Designing a small binder for a bacterial DUF4314 protein

How does a helical protein grip a surface where oily, aromatic and charged side chains sit close together? That is the problem posed by this patch of strands and loops on a bacterial DUF4314 domain-containing protein. Covering nonpolar groups is favorable, but polar groups that lose their water need new partners.

Target sequence: MGIYIKKEELEALRAEYPPGCRVELVKMDDPYREMPPGLRGVVTGIDDSGSIHVDWQNGSSLAVIFGEDHAVKIGDGEVTVGELLRRYVSHRKEFHFMTPSGYVDLTAQDAEKILAGEMKPKGHPGNPEYAVEMEVQELLGFRCKEADVRDRRGCVSALVY

Starting binder, 89 residues: SEKEKEELQKEEKQEIYNEAKEFFGELAKMEESPESKEKKREFLFKIQKMIKDSDFDDSFFKRFMELQKEVDGMKDPKEMFKAFEELLQ

Modelled complex:
């Protein structure tokens, strides 16, 4: 325990993280459970010590401890393609995005190259014989609601705008 | 069991069939627009999620991923529905 929370800080924390708001984990070192950066969850409450209780997407209920752990609020439950790639590229095989500029299908290796600026993504606008290059920033900026992301069978899929 | 798995897949295919029949029937009443294209994309992604959540094997999922690109490029909702029928057989 490193830091006691002041009354003013607790009030501010409760105002910023009401029950139901969505958060993304920045840092948590737990000896019993792997809690990687980028993990997401929904706040269930804040106790009097300033710990933020969260139902995490991996099934954990570990709290974000004031002064030790760090999480950030996710606005309106949206996520960008860039955030999805960074979150999952080391853990998933494939990514499938239905974008306004076409269907973008990536292996994890393709996603790594795109994030590194070594490769431009291509969209398939409904004709498999034609792929149209798009800028990396265009792809990474598409977004959807977090709840609409489908993370199953070793791949991440989303309909993005 | 293997038998129970096959019955669940049959039921899921029937559900997908019914969903596609209703959706493409309604799409046929709409004029092509940004709105109708968005509704088609939303429908295709809905079916993709149903398939990902089911016990279909990876080859069936891959066939659907190709189907959705083909359907997105089609103009006639009746052709789109026929493509779904062929997948589900």
């Amino acid at each position: 325990m490193g830091i006691y929370i002041k009354k003013e800080e607790l009030e501010a924390l409760r105002a910023e993280y009401p029950p139901g708001c969505r958060v993304e984990l920045v840092k948590m070192d737990d000896p019993y459970r792997e809690m990687p950066p980028g993990l997401r969850g929904v706040v269930t409450g804040i106790d009097d010590s300033g710990s933020i209780h969260v139902d995490w997407q991996n099934g954990s209920s570990l709290a974000v401890i004031f002064g030790e752990d760090h999480a950030v609020k996710i606005g309106d439950g949206e996520v960008t393609v860039g955030e999805l790639l960074r979150r999952y590229v080391s853990h998933r095989k494939e990514f499938h995005f239905m974008t306004p500029s076409g269907y973008v299908d990536l292996t994890a290796q393709d996603a790594e190259k795109i994030l590194a600026g070594e490769m431009k993504p291509k969209g398939h606008p409904g004709n498999p014989e034609y792929a149209v290059e798009m800028e990396v920033q265009e792809l990474l900026g598409f977004r959807c609601k977090e709840a609409d992301v489908r993370d199953r069978r070793g791949c991440v899929s989303a309909l993005v705008y | 069991s293997e038998k129970e798995k096959e019955e669940l897949q049959k039921e899921e295919k029937q559900e997908i069939y019914n969903e596609a029949k209703e959706f493409f029937g309604e799409l046929a009443k709409m004029e092509e627009s940004p709105e109708s294209k968005e509704k088609k994309r939303e429908f295709l992604f809905k079916i993709q999620k149903m398939i990902k959540d089911s016990d279909f094997d990876d080859s069936f999922f891959k066939r659907f991923m190709e189907l959705q690109k083909e359907v997105d490029g089609m103009k006639d909702p009746k052709e789109m529905f026929k493509a779904f029928e062929e997948l589900l057989q």

All structures and outcomes here are computed predictions, with no experimental confirmation. Each trial mutates the best design so far. Mutations always belong to the binder, and every residue numbered above 89 belongs to the target.

1. Q: The Glu38Asp/Leu44Asn variant and the starting design are predicted to bind about equally. True or false? A: False; the variant is predicted to bind worse. In helix 2, Glu38 grazes the target's Tyr161, and Leu44 lightly touches Met98 and Tyr103. The variant has no reliable bound arrangement. A polar asparagine may suit those neighbors poorly, but its effect cannot be separated from the shortening at position 38.

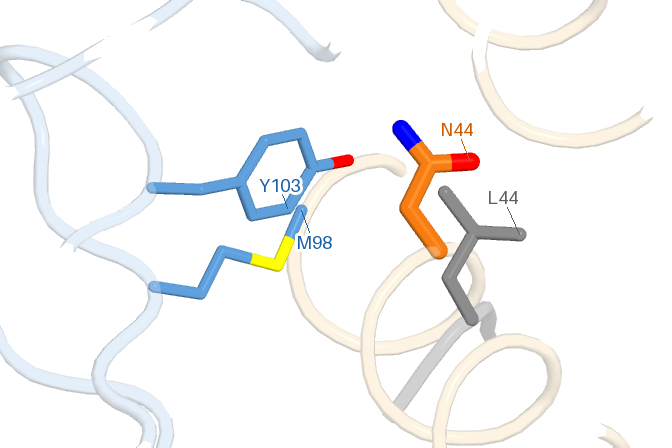
Leu44Asn, with the old side chain in gray, the new one in orange, and target residues Met98 and Tyr103 in blue. Throughout, dashed lines are the polar contacts of just the one model drawn; the discussion ignores those that don't recur across predictions.

2. Q: True or false: Met65Leu/Gln68Trp costs the binder some predicted binding. A: True, predicted binding is lost. In helix 3, Met65 rests against the target's His96 and Gln68 against Tyr103. After the mutations, the binder's placement is uncertain. Tryptophan may be too bulky beside Tyr103, though this pair alone cannot establish that.

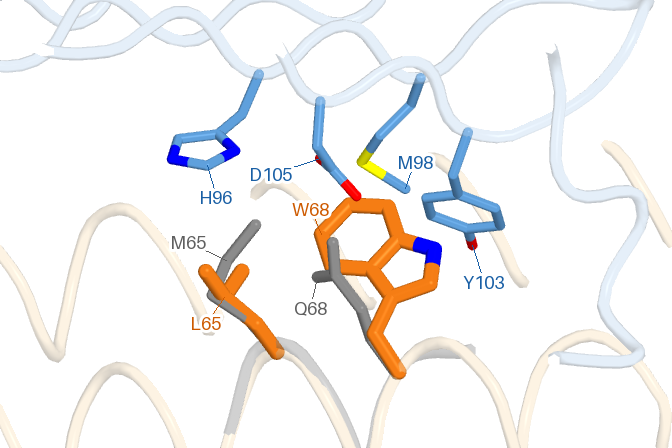
Met65Leu/Gln68Trp laid onto the earlier design's pose, with target residues His96, Met98, Tyr103 and Asp105.

3. Q: Should Arg41Ala/Asp53Glu be expected to bind worse than the best design so far? A: Yes, it is predicted to be worse. In helix 2, Arg41 hydrogen-bonds to the backbone of the target's Met98 and lies against Met98 and Leu159, while Asp53 forms a salt bridge with Arg150. The variant cannot be placed confidently. Alanine lacks arginine's reach and hydrogen-bonding group, and glutamate holds its charge farther out, so either change could matter.

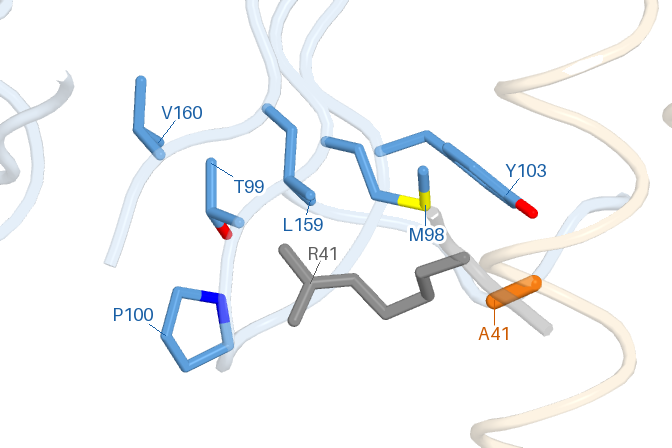
Arg41Ala beside target residues Met98, Tyr103, Leu159 and Val160.

4. Q: Is it true that Lys69Pro leaves predicted binding unaffected? A: No, predicted binding drops. Lys69, in helix 3, leans on the target's Tyr103 and pairs its charge with Asp105. With proline, no dependable complex emerges. Proline cannot make that salt bridge and probably disturbs the helix as well.

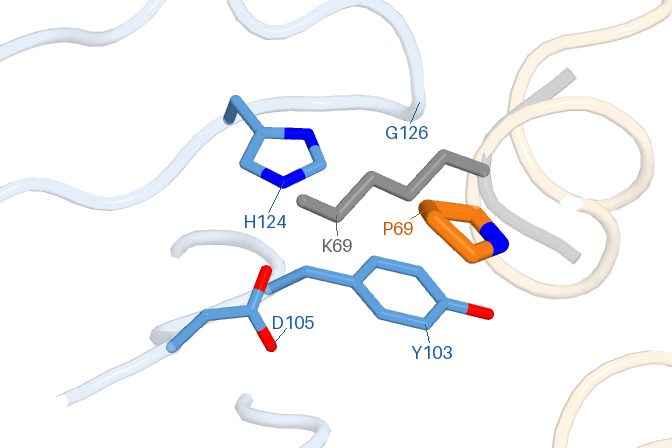
Lys69Pro beside target residues Tyr103, Asp105 and His124.

5. Q: If I introduce Asp72Arg, does modelled binding go down? A: Yes, it drops in the model. Asp72, in helix 3, sits against the target's Tyr103, whereas the arginine variant has no clear binding position. The longer, oppositely charged side chain may fit poorly beside the ring.

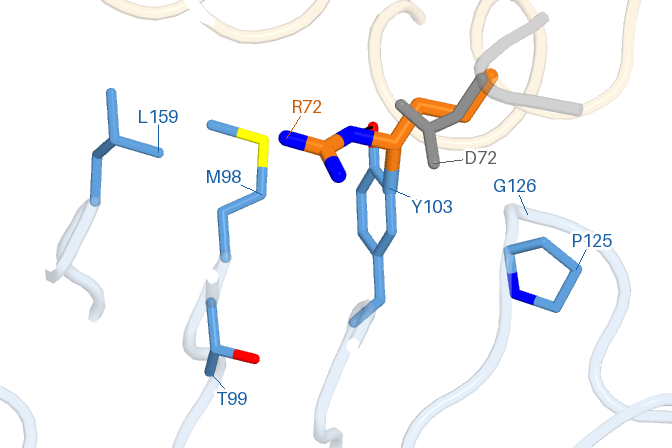
Asp72Arg beside target residues Tyr103, Pro125 and Gly126.

6. Q: Should I expect Leu44Phe to boost binding? A: No, expect a decline. Leu44 only brushes the target's Met98 and Tyr103, yet a larger ring leaves the complex uncertain. Such light contacts do little to explain the loss; phenylalanine may crowd the interface or the binder's own helices.

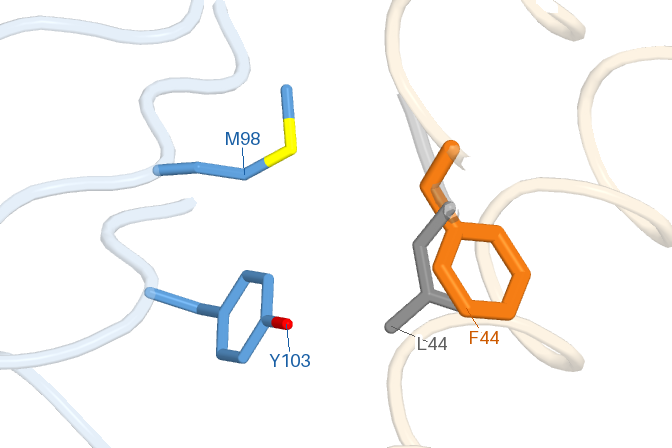
Leu44Phe beside target residues Met98 and Tyr103.

7. Q: Phe45Val and the best design so far are predicted to bind about equally. True or false? A: False; the variant is predicted to bind worse. From helix 2, Phe45 covers Met98, Ser157, Ala158 and Leu159 on the target's strands. The valine variant finds no convincing fit. Valine is also hydrophobic, but it is probably too small to span this patch, and its branched shape is less comfortable in a helix.

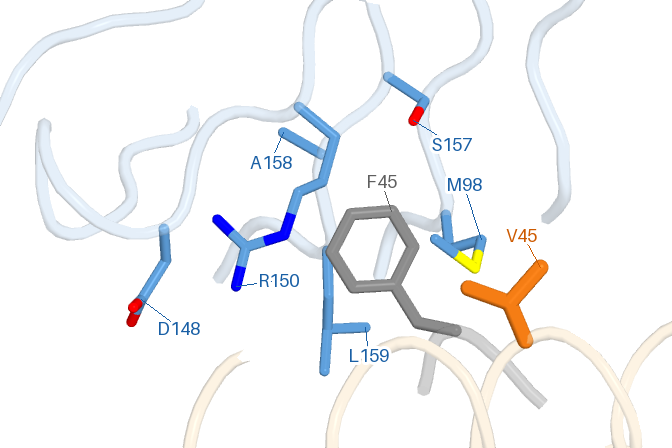
Phe45Val beside target residues Met98, Ser157, Ala158 and Leu159.

8. Q: True or false: Lys49Trp/Gly73Leu weakens predicted binding. A: True, predicted binding weakens. Lys49, in helix 2, lies against the target's Arg150, putting like charges together, while Gly73 in helix 3 just reaches Gly126. Although tryptophan removes the repulsion, the variant's placement is unreliable. Added bulk at either position may outweigh that relief.

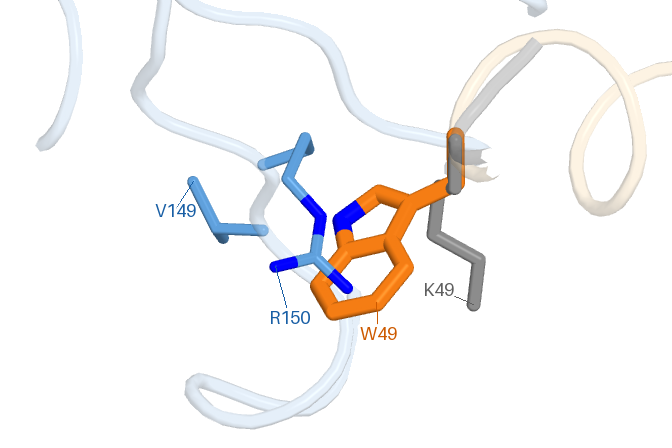
Lys49Trp laid onto the earlier design's pose, with target residues Val149 and Arg150.

9. Q: In choosing what to keep, should we expect Phe45Arg/Lys49Gln to bind worse than the best design so far? A: Yes, it is predicted to be worse, and the starting design stays. Glutamine removes the positive charge beside the target's Arg150, but arginine puts a charge where Phe45 covers Met98 and Leu159. No trustworthy complex results. Losing the ring is the likelier cause, given trial 7.

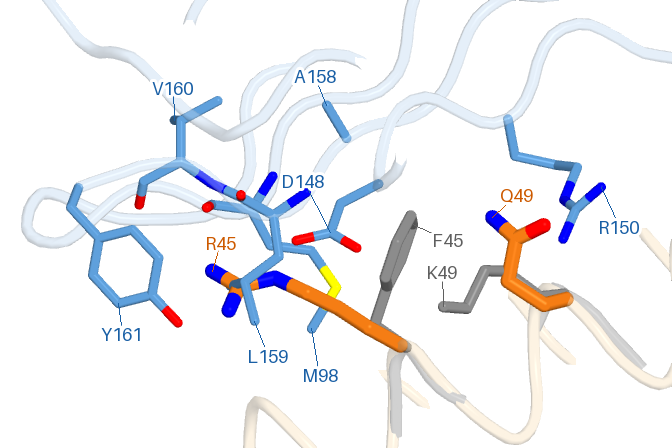
Phe45Arg/Lys49Gln laid onto the earlier design's pose, with target residues Met98, Arg150 and Leu159.

10. Q: Does Lys49Val/Met65Leu leave predicted binding unaffected? A: No, predicted binding rises, and both mutations carry forward. Val49 still touches the target's Arg150, now without the like charge, and Leu65 keeps methionine's contact with His96. Elsewhere, the binder's Phe61 gains contact with His96 and its Lys69 with His124. Relieving repulsion with a compact side chain plausibly helps, though neither mutation is tested alone. Leucine's presence here also points toward Gln68Trp as the trouble in trial 2.

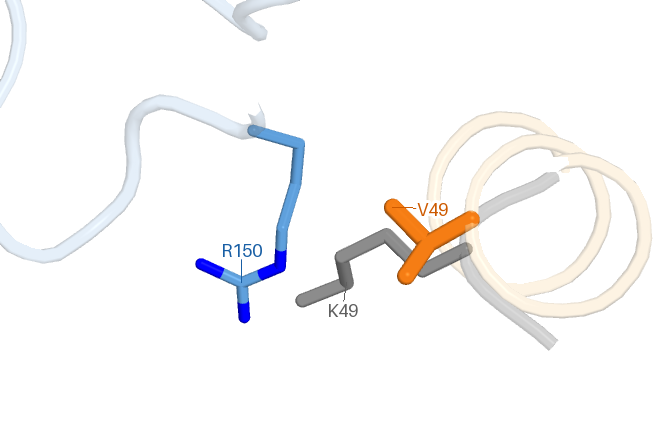
Lys49Val beside target residue Arg150.

11. Q: If I introduce Glu42Leu/Lys62Asn, does modelled binding go down? A: Yes, the predicted drop is large. Glu42, in helix 2, makes only glancing contact with the target's Leu159, while Lys62 in helix 3 forms a salt bridge with Glu94. The variant has no well-defined place on the target. Losing that charge pair is a plausible cause, but Glu42Leu may contribute.

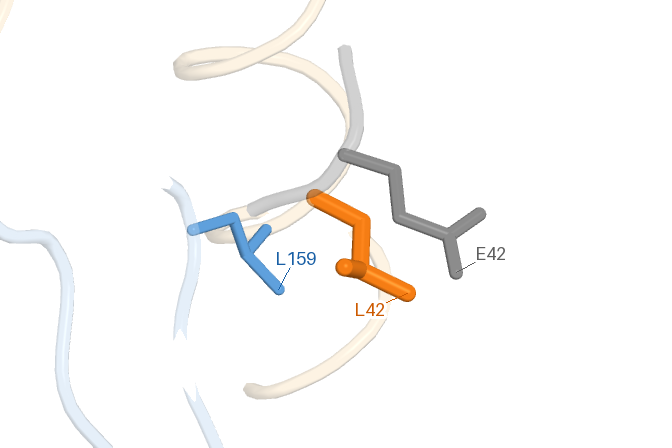
Glu42Leu beside target residue Leu159.

12. Q: Should I expect Lys39Leu/Lys52Gln to boost binding? A: Yes, a boost is predicted, and both helix 2 mutations carry forward. Position 39 has no lasting target contact before or after. Lys52 touches the target's Arg152 and hydrogen-bonds to Ser157 and the backbones of Arg150 and Cys155. Gln52 keeps only the Ser157 bond, and the binder's Asp58 loses its salt bridge with Arg153. These losses do not explain the gain. Removing a positive charge near an arginine-rich loop may help, as might an effect of Leu39 within the binder.

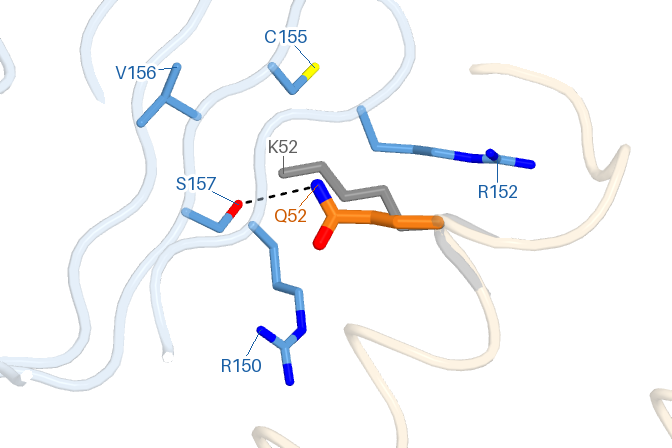
Lys52Gln beside target residues Arg150, Arg152, Cys155 and Ser157.

13. Q: Phe61Gln/Lys69His and the best design so far are predicted to bind about equally. True or false? A: False; the variant is predicted to bind far worse. In helix 3, Phe61 rests on the target's His96, while Lys69 touches Tyr103, His124 and Pro128 and pairs with Asp105. The variant cannot be positioned reliably. Glutamine gives up the aromatic ring, and histidine is shorter than lysine and mostly neutral, so both may hurt.

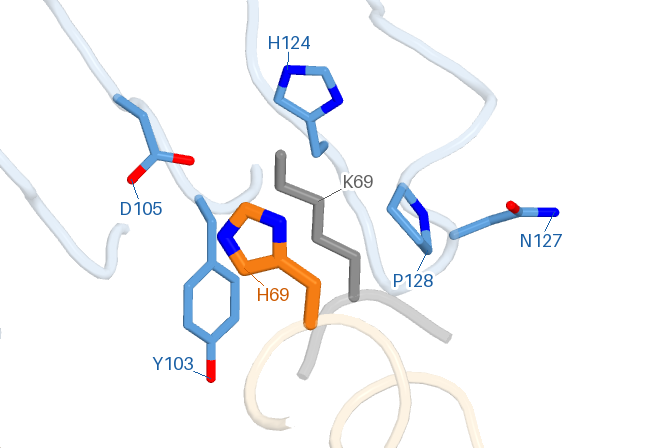
Lys69His beside target residues Tyr103, Asp105, His124 and Pro128.

14. Q: True or false: Phe61Tyr/Lys69Asn costs the binder some predicted binding. A: True, and the predicted loss is large. No credible complex remains to show Phe61's contact with the target's His96 or Lys69's with Asp105 being replaced. Tyrosine preserves the ring, which casts suspicion on the short, neutral Asn69, although the added hydroxyl could also interfere.

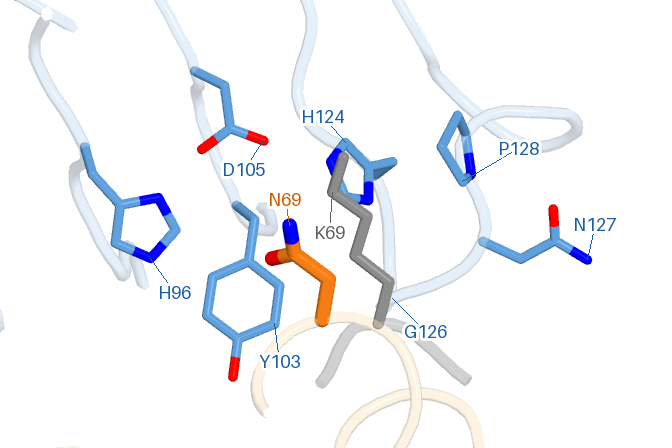
Lys69Asn beside target residues Tyr103, Asp105, His124 and Pro128.

15. Q: Should Phe45Ile/Asp72Leu be expected to bind worse than the best design so far? A: Yes, it is predicted to be far worse. The mutations replace the ring covering the target's Met98 and Leu159 and the aspartate beside Tyr103, leaving the bound arrangement unresolved. Their effects cannot be separated, but alongside trial 7, the result suggests that position 45 needs more than a hydrophobic side chain.

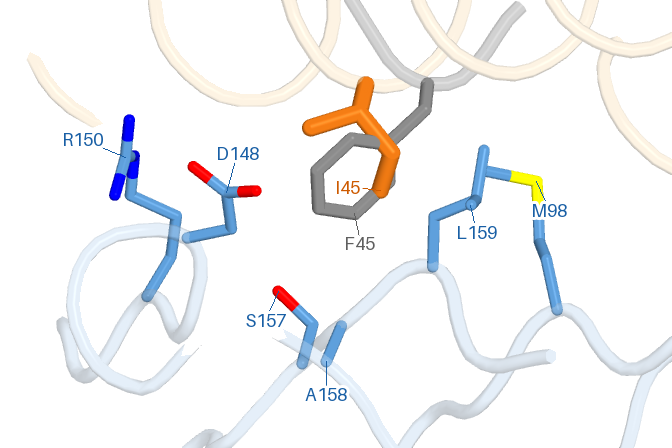
Phe45Ile beside target residues Met98, Ser157, Ala158 and Leu159.

16. Q: Is it true that Glu66Asp/Lys69Tyr leaves predicted binding unaffected? A: No, predicted binding drops sharply. In helix 3, Glu66 skims the target's Pro128, while Asp66 has no consistent contact. Tyr69 still meets Tyr103 and His124, but loses Pro128 and trades the Asp105 salt bridge for packing and a hydrogen bond. The binder's Phe61 also loses His96, and its Glu70 loses Pro128. A neutral hydrogen bond seems a poor substitute for lysine's charge, though Glu66Asp may share the blame.

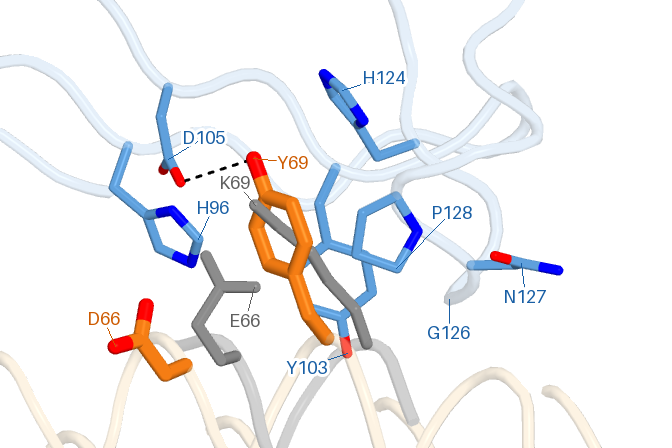
Glu66Asp/Lys69Tyr beside target residues Tyr103, Asp105, His124 and Pro128.

17. Q: If I introduce Lys75Asn, does modelled binding go down? A: No, it holds about steady in the model, and the mutation is not kept. Neither side chain at this loop position makes sustained contact with the target, which probably explains the indifference.

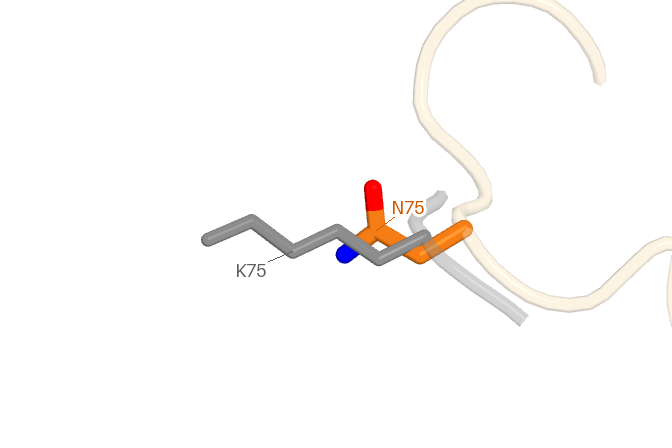
Lys75Asn, with no target residue close enough to be drawn.

18. Q: Should I expect Gln48His to boost binding? A: Yes, a large boost is predicted, and the mutation is kept. Gln48, in helix 2, hydrogen-bonds to the target's Ser157. His48 preserves that bond while settling against His96, Met98 and Ser157, and the binder's Asp58 regains its salt bridge with Arg153. Histidine likely suits this mixed surface because it combines a hydrogen-bonding edge with a flat face for packing.

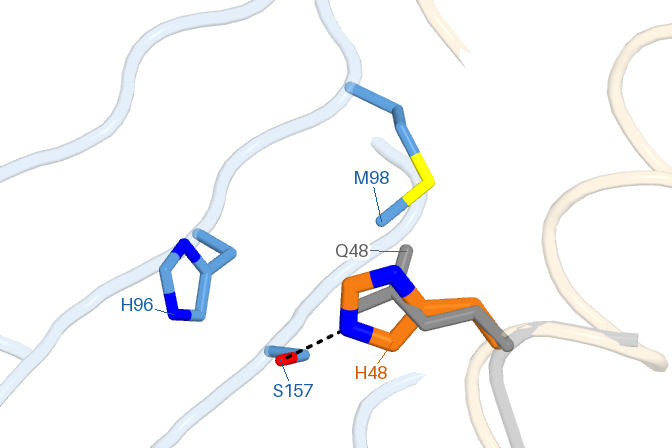
Gln48His beside target residues His96, Met98 and Ser157.

The best design overall carries Lys39Leu/Gln48His/Lys49Val/Lys52Gln/Met65Leu. It is predicted to bind far better than the start, with a confidently modelled interface.

Final sequence: SEKEKEELQKEEKQEIYNEAKEFFGELAKMEESPESKELKREFLFKIHVMIQDSDFDDSFFKRFLELQKEVDGMKDPKEMFKAFEELLQ

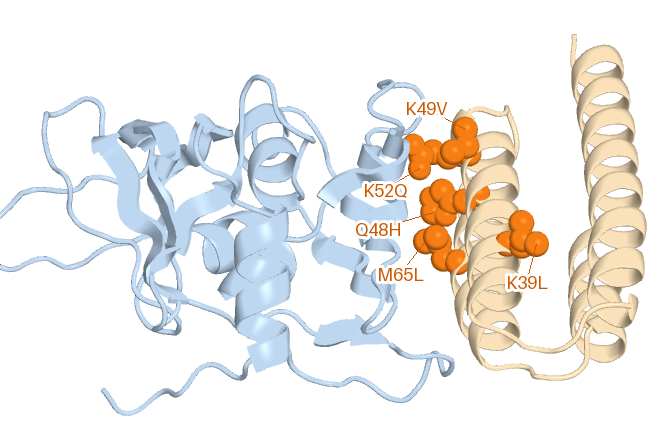
The whole final complex, with the target in pale blue, the binder in pale orange, and side chains that differ from the start as orange spheres.

So what does this target want? On the binder's helix 2, the predictions favor rings over the target's strands: Phe45 across Met98 and Leu159, and His48 against His96 and Met98 with a hydrogen bond to Ser157. Gln48His is the only gain traceable to a single mutation. Nearby, the binder's Arg41 reaches the target's backbone, and its Glu38 and Glu42 pair with Lys145.

Around the target's Arg150, Arg152 and Arg153, the predictions favor neutral or acidic partners. Val49 and Gln52 replace lysines, although each arrives with a second mutation, while Asp53, Asp55 and Asp58 supply salt bridges. On helix 3, the favored design puts hydrophobic Phe61 and Leu65 against the target's His96, and modestly sized, polar Gln68 and Asp72 against Tyr103. Position 69 appears to need a long, positive side chain that lies along Tyr103 and reaches Asp105.

The predictions argue against replacing Phe45 or Lys69, since every variant that does so fares worse. They also disfavor phenylalanine at 44, arginine at 72 and, less certainly, tryptophan at 49 or 68 or the loss of Lys62's charge.